Design review: a minibinder for a Sinorhizobium medicae protein

The target is the glutathione S-transferase C-terminal domain-containing protein from Sinorhizobium medicae.

Target sequence: MFNPVQLQNVQRQLNAVDLTPHPGLLYGFHPEDDRRPQAIKQAMSSVYEEKLEALTSLIKANEGDGELVAAYQAKIAKETGGRDVRCDPGFQNTLRAATRNILLELDKDLRQNQYAWLCAPHLTLADLFWAVSLVRLKYLGLAKLWSDLPTIDAYLERLLELPSVQSEVLASTISSMPRSDYLAA

Starting binder: MSFFFFFKIIKDLINERDVREEYEEYKRKLFKLLQKFANIGGNEELEKEFARRILKLQKLKDIID

In silico complex, binder last:
């Protein structure tokens, strides 16, 4: 039976993963240290241009509908403004620092817990949430954010030994996303 | 650029509000299951199911952000 403290710790870990700024790290990049796999660099470049072309075409096709045209124009502004912010060095440094701080807490929890797993003597959802989060960071070449935290390395290695993580996280990521040499299998 | 990718990009842009609602509902449902399935070790099919759900949740978040 899960005691209330263990359940509360699982919830805290789920929230920590949810607060990790994965979208900004995926859709943006640090211009002075772009570690993204080459295939992602190419894919993200074409996505912006394709979105702008699609929105421009929708505006032309609906020029008699002022409300719809305004909505599409707002989406163009959002995509353009978001593009500039996502690749700002200061913004990317902020995302990396936030991620690093979350990883420092994970490292502290792993080192202080007497359990075989993060929150309990057995596997919980917290471990699976972290498996997804850590695999995604590694995919992007951001395992450097824990290069000095060997307890996280050992934790990820153990997670990757789980058949569930291998089939539903690692293999699924490798087969559905552009190639990353950081995830050799 | 394939026609499927172009049409998908248009559909995603039109439906962004619905995707955000889907993400929040999916997150709420997944966190609610936490109390029922706190111990998932030793049940490989349950582990796989939750791993799939967690990856889907993260992919949904990528679309809305």
């Amino acid at each position: 039976m899960f005691n209330p403290v263990q359940l509360q710790n699982v919830q805290r870990q789920l929230n920590a993963v949810d607060l990790t700024p994965h979208p900004g790290l995926l859709y943006g990049f640090h211009p002075e240290d772009d570690r993204r796999p080459q295939a992602i660099k190419q894919a993200m470049s074409s996505v912006y241009e394709e979105k702008l072309e699609a929105l421009t075409s929708l505006i032309k096709a609906n020029e008699g509908d002022g409300e719809l045209v305004a909505a599409y124009q707002a989406k163009i502004a959002k995509e353009t403004g978001g593009r500039d912010v996502r690749c700002d060095p200061g913004f990317q440094n902020t995302l990396r620092a936030a991620t690093r701080n979350i990883l420092l807490e994970l490292d502290k929890d792993l080192r202080q817990n007497q359990y075989a797993w993060l929150c309990a003597p057995h596997l919980t959802l917290a471990d699976l949430f972290w498996a997804v989060s850590l695999v995604r960071l590694k995919y992007l070449g951001l395992a450097k954010l824990w290069s000095d935290l060997p307890t996280i390395d050992a934790y990820l290695e153990r997670l990757l030994e789980l058949p569930s993580v291998q089939s539903e996280v690692l293999a699924s990521t490798i087969s559905s996303m552009p190639r990353s040499d950081y995830l050799a299998a | 650029m394939s026609f499927f990718f172009f049409f998908k990009i248009i559909k995603d842009l039109i439906n962004e509000r619905d995707v955000r609602e889907e993400y929040e509902e999916y997150k709420r449902k997944l966190f609610k299951l936490l109390q029922k399935f706190a111990n998932i070790g030793g049940n490989e099919e349950l582990e796989k199911e939750f791993a799939r759900r967690i990856l889907k949740l993260q992919k949904l978040k990528d679309i809305i952000d």

All structures and binding effects here are computed predictions, not experimental measurements.

The first candidate makes I54L and D62E in the starting binder, which serves as the template. Binder I54 packs against target L128, F129 and V132, while D62 meets target Y27 and forms a salt bridge with R136. The pair is predicted to be neutral for binding. L54 gives up V132, and E62 keeps the bridge while reaching target P23 and L26. Both edits conserve the chemistry, which may explain the tolerance. The template stays.

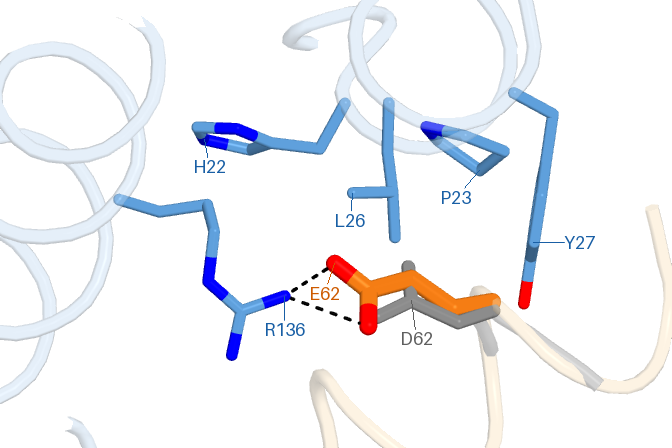
D62E beside target P23, L26, Y27 and R136, with the old side chain gray, the new one orange and target residues blue. Here and below, any dashes link polar atoms that lie close in one sampled model; the description keeps to bonds found in a majority of the models.

R52I and D62N replace binder residues that form salt bridges with target E168 and R136, respectively. Upon these edits, the complex is predicted to form far less readily. No reliable pose emerges, though losing both charge pairs is a plausible cause.

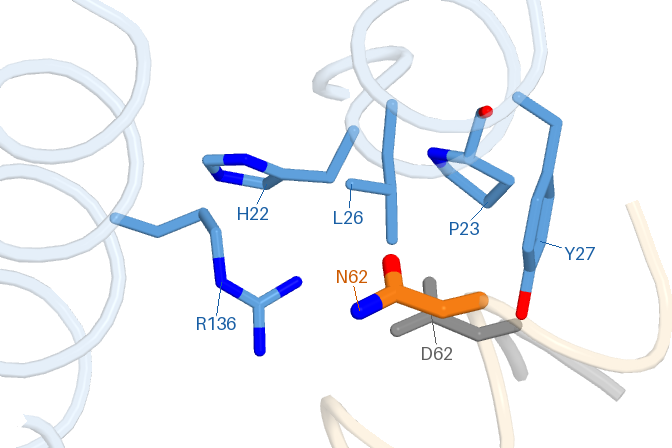
D62N near target Y27 and R136.

L57M and D62W change a binder leucine resting on target F129 and the aspartate paired with target R136. Engineered into the template, they loosen predicted binding. The pose is uncertain, but tryptophan cannot offer R136 a negative charge.

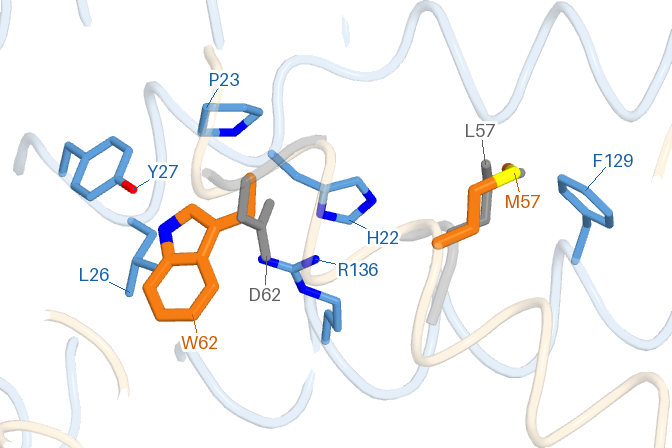
D62W and L57M with target Y27, F129 and R136.

Next come I10W and Q58R. Binder I10 only grazes target A54, while Q58 packs on target V132 and hydrogen-bonds to R136. This candidate is computed to bind more loosely than the template. Without a dependable pose, repulsion between the new arginine and R136 is only a guess, as is crowding by tryptophan.

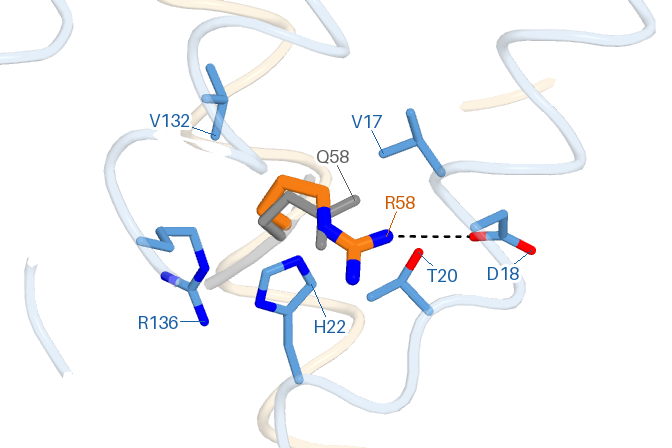
Q58R near target V132 and R136.

F5S and L13S replace binder F5, which has no lasting target contact, and L13, which packs against target K51. Following these edits, the binder is predicted to bind far more strongly. S13 hydrogen-bonds to K51, S5 stays unengaged, and binder F6 gains target M177. A hydroxyl may suit the lysine's charged tip, and shedding an unused phenylalanine may help the neighboring residues settle, but neither edit is tested alone. Both enter the template.

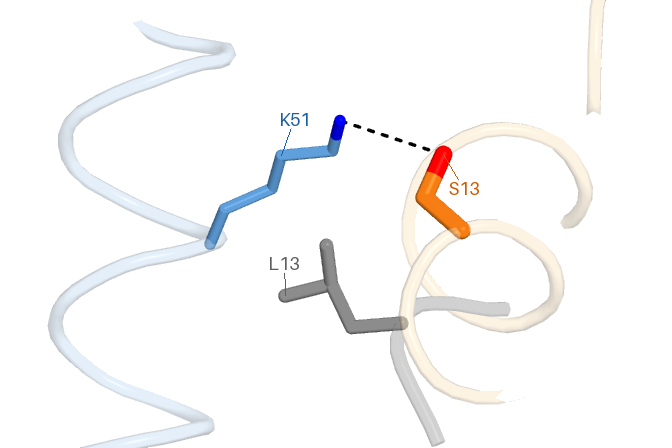
L13S beside target K51, with the old binder laid onto the new pose.

In the next candidate, A51H and K61F alter a binder alanine lying against target E168 and a lysine that bonds to target D18 and the T20 backbone. The pair is predicted to be strongly unfavorable for binding. No trustworthy pose results. Phenylalanine cannot make the lysine's polar bonds, and histidine may be too large for the alanine's place.

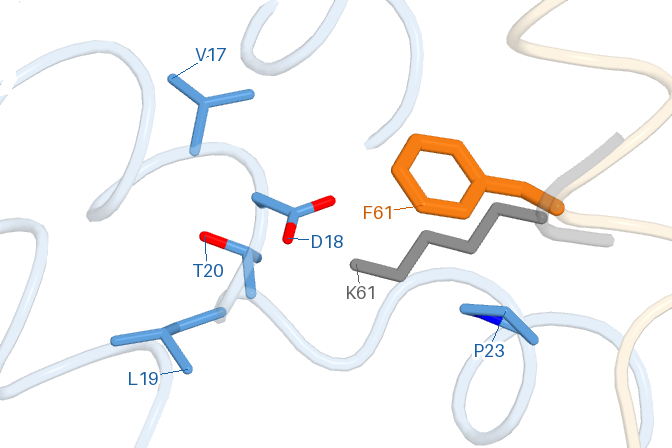
K61F near target D18, T20 and P23, with the variant laid onto the earlier design's pose.

S13Y and D62Y replace the binder's partners for target K51 and R136. With these edits, the modelled complex forms less readily. Y13 finds no stable contact, and Y62 lies against target H22, P23, L26 and Y27 without the salt bridge. The added packing apparently fails to repay the lost polar bonds.

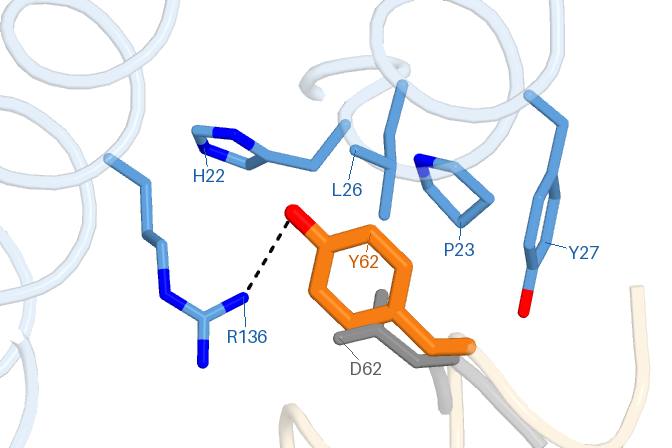
D62Y among target H22, P23, L26, Y27 and R136.

E16D and D65E change the lengths of two binder acids. E16 pairs with target K78, while D65 pairs with target R86 and touches P23 and Y27. Built into the template, the edits tighten predicted binding. D16 now pairs with target K75, and E65 retains only P23. Elsewhere, binder F6 and A38 gain backbone hydrogen bonds to target S176 and L125, and binder I14 meets K51. The benefit may come from this broader seating, since the edited residues' own contacts do not explain it. Both edits are carried forward.

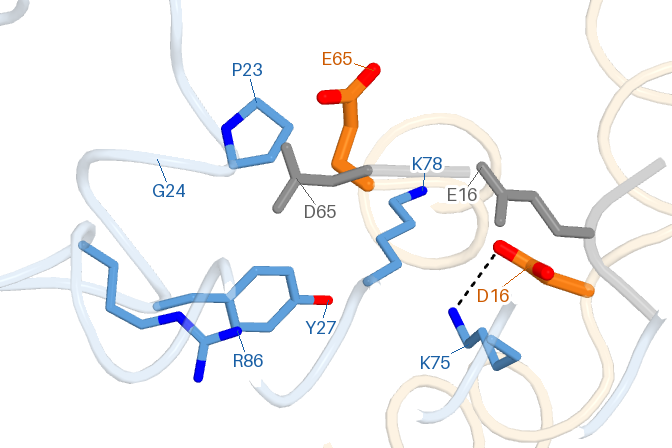
D65E and E16D with target P23, Y27, K75, K78 and R86.

Q58A and K59L act on binder residues that hydrogen-bond to target R136 and S176, respectively. The candidate is expected to bind far more loosely than the template. A58 still touches R136 but loses the hydrogen bond and V132, and L59 makes no persistent contact. Binder F6 also loses several contacts as F7 gains others. The missing polar anchors probably contribute.

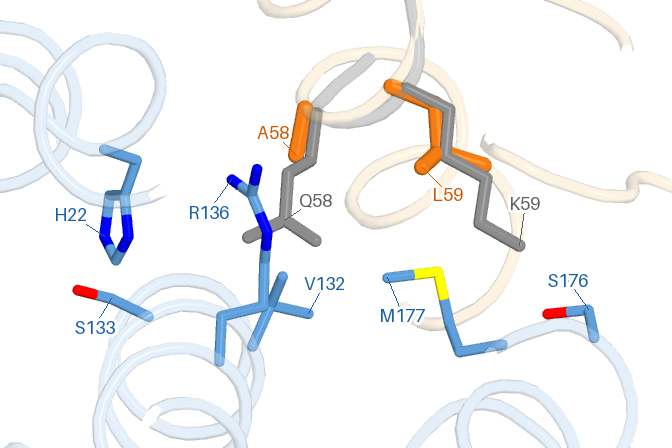
Q58A and K59L near target V132, R136 and S176.

I14L comes with L55W. Binder I14 packs on target K51, A54 and L55, while the binder's own L55 only brushes target V132, E168, S172 and T173. After these edits, predicted binding is much weaker. L14 trades K51 for target L58. W55 packs on target V169, S172 and S176 and hydrogen-bonds to T173, but binder F6 loses target I40, A43 and P178. The large ring may gain its contacts at its neighbors' expense.

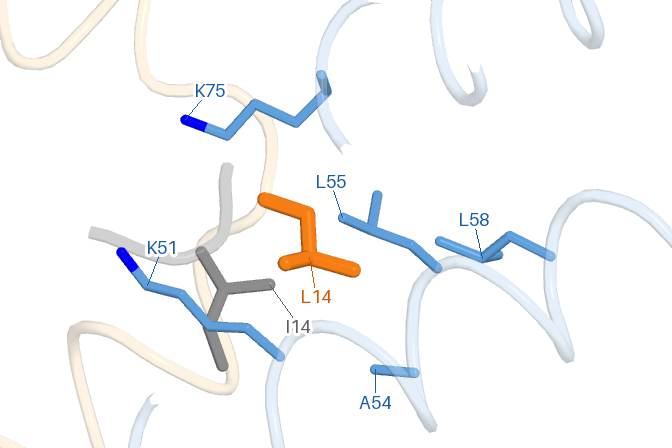
I14L among target K51, A54, L55 and L58.

Another candidate joins L55W, at that lightly engaged position, with I10Q, where the binder's isoleucine now packs on target Y27 and V47. This combination is predicted to be very unfavorable for binding. Q10 loses V47. W55 again bonds to T173 and F6 again loses contacts, this time with target S176 and M177. The repetition casts suspicion on tryptophan, although each partner edit could also be costly.

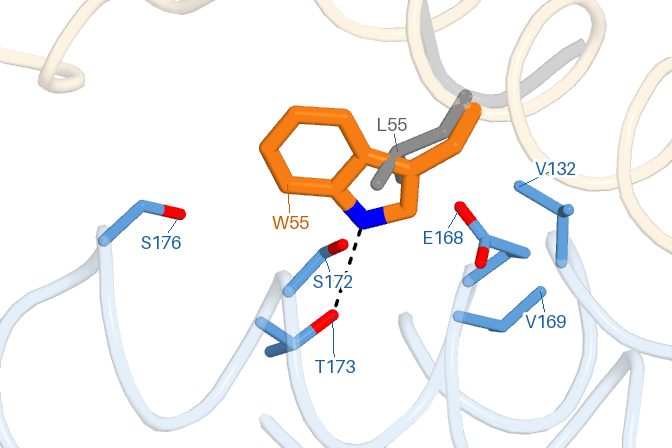
L55W beside target V169, S172, T173 and S176.

N15Q and R52Q change binder N15, which hardly reaches target Y72, and R52, the salt-bridge partner of target E168. Upon this change, the complex is computed to form less readily. Q15 has no consistent contact, and Q52 hydrogen-bonds to E168. As in the R52I candidate, the missing positive charge may matter.

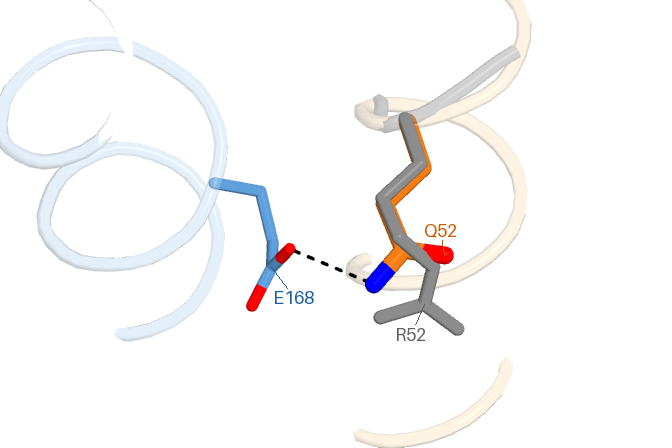
R52Q beside target E168.

L30F and K59L replace a binder leucine on target F129 and the lysine bonded to target S176. Introduced into the template, they loosen modelled binding. F30 adds target L125, but binder F31 loses F129 and L34 loses target V10, suggesting crowding. L59 again leaves the S176 bond unmade.

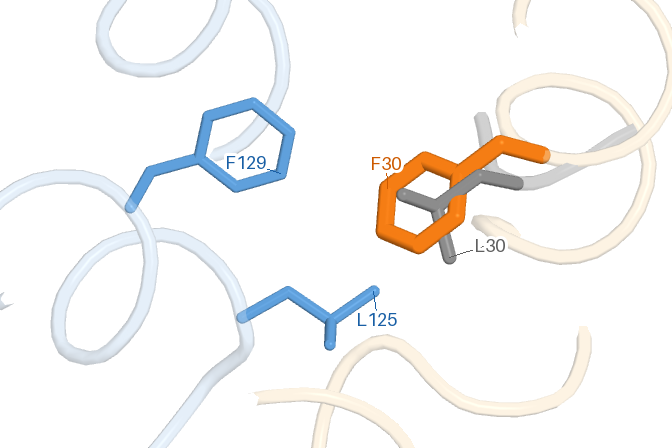
L30F against target L125 and F129.

L57A and Q58N shorten the binder side chains that meet target F129 and the V132 and R136 pair, respectively. The prediction is for far looser binding than the template's. The pose is too uncertain to read, but the shorter residues may fall short of their partners.

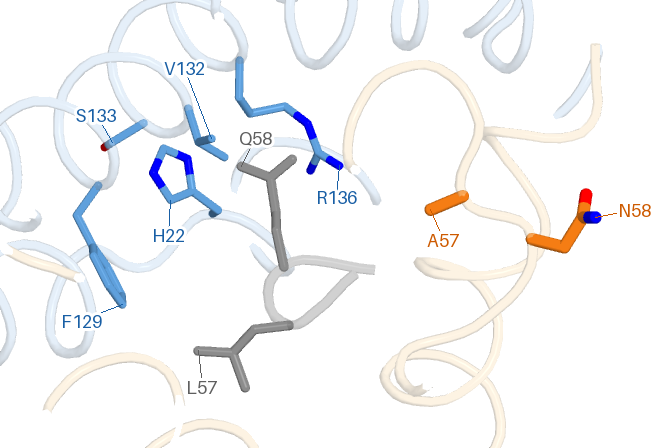
Q58N and L57A near target F129, V132 and R136, with the variant laid onto the earlier design's pose.

N39G and L57F alter binder N39, which packs on target F2 and hydrogen-bonds to H122, and L57, which rests on target F129. With both in place, the binder is expected to bind far more weakly. G39 only skims the target. F57 keeps F129 and reaches target D18, while binder F31 loses F129. A looser loop and a crowded hydrophobic patch could each contribute.

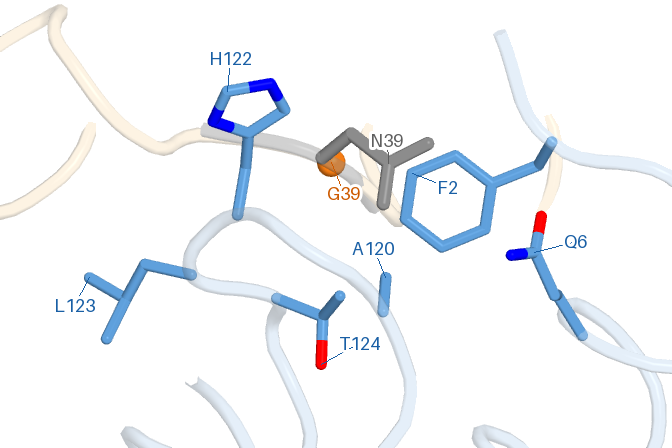
N39G near target F2, H122, L123 and T124.

The best design carries F5S, L13S, E16D and D65E. It has a confidently modelled interface and is predicted to bind far better than the starting binder.

Final binder: MSFFSFFKIIKDSINDRDVREEYEEYKRKLFKLLQKFANIGGNEELEKEFARRILKLQKLKDIIE

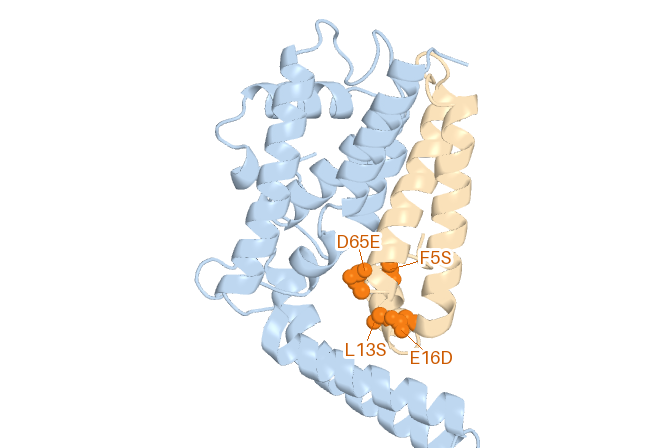
The final complex, with the target pale blue, the binder pale orange and side chains that differ from the start as orange spheres.

The predictions favor a hydrophobic center held by specific polar contacts, though paired edits leave individual contributions uncertain. Binder L30, F31, F50, I54 and L57 cover target L125, L128, F129 and V132. Position 54 appears to tolerate leucine, whereas candidates that change L30 or L57 fare worse. Binder F6, I10 and I14 supply further hydrophobic packing, and the loop from A38 to G41 adds backbone hydrogen bonds, with N39 bonded to target H122.

Around that center, the favored binder has an acid at 62 and glutamine at 58 for target R136, arginine at 52 for E168, lysine at 59 for S176, and lysines at 27 and 61 near D18. Serine at 13 and aspartate at 16 suit target K51 and K75, alongside serine at 5 and glutamate at 65. The predictions argue against removing these charges or hydrogen bonds, and against new aromatic bulk, notably at 55 and 62, even where it adds contacts.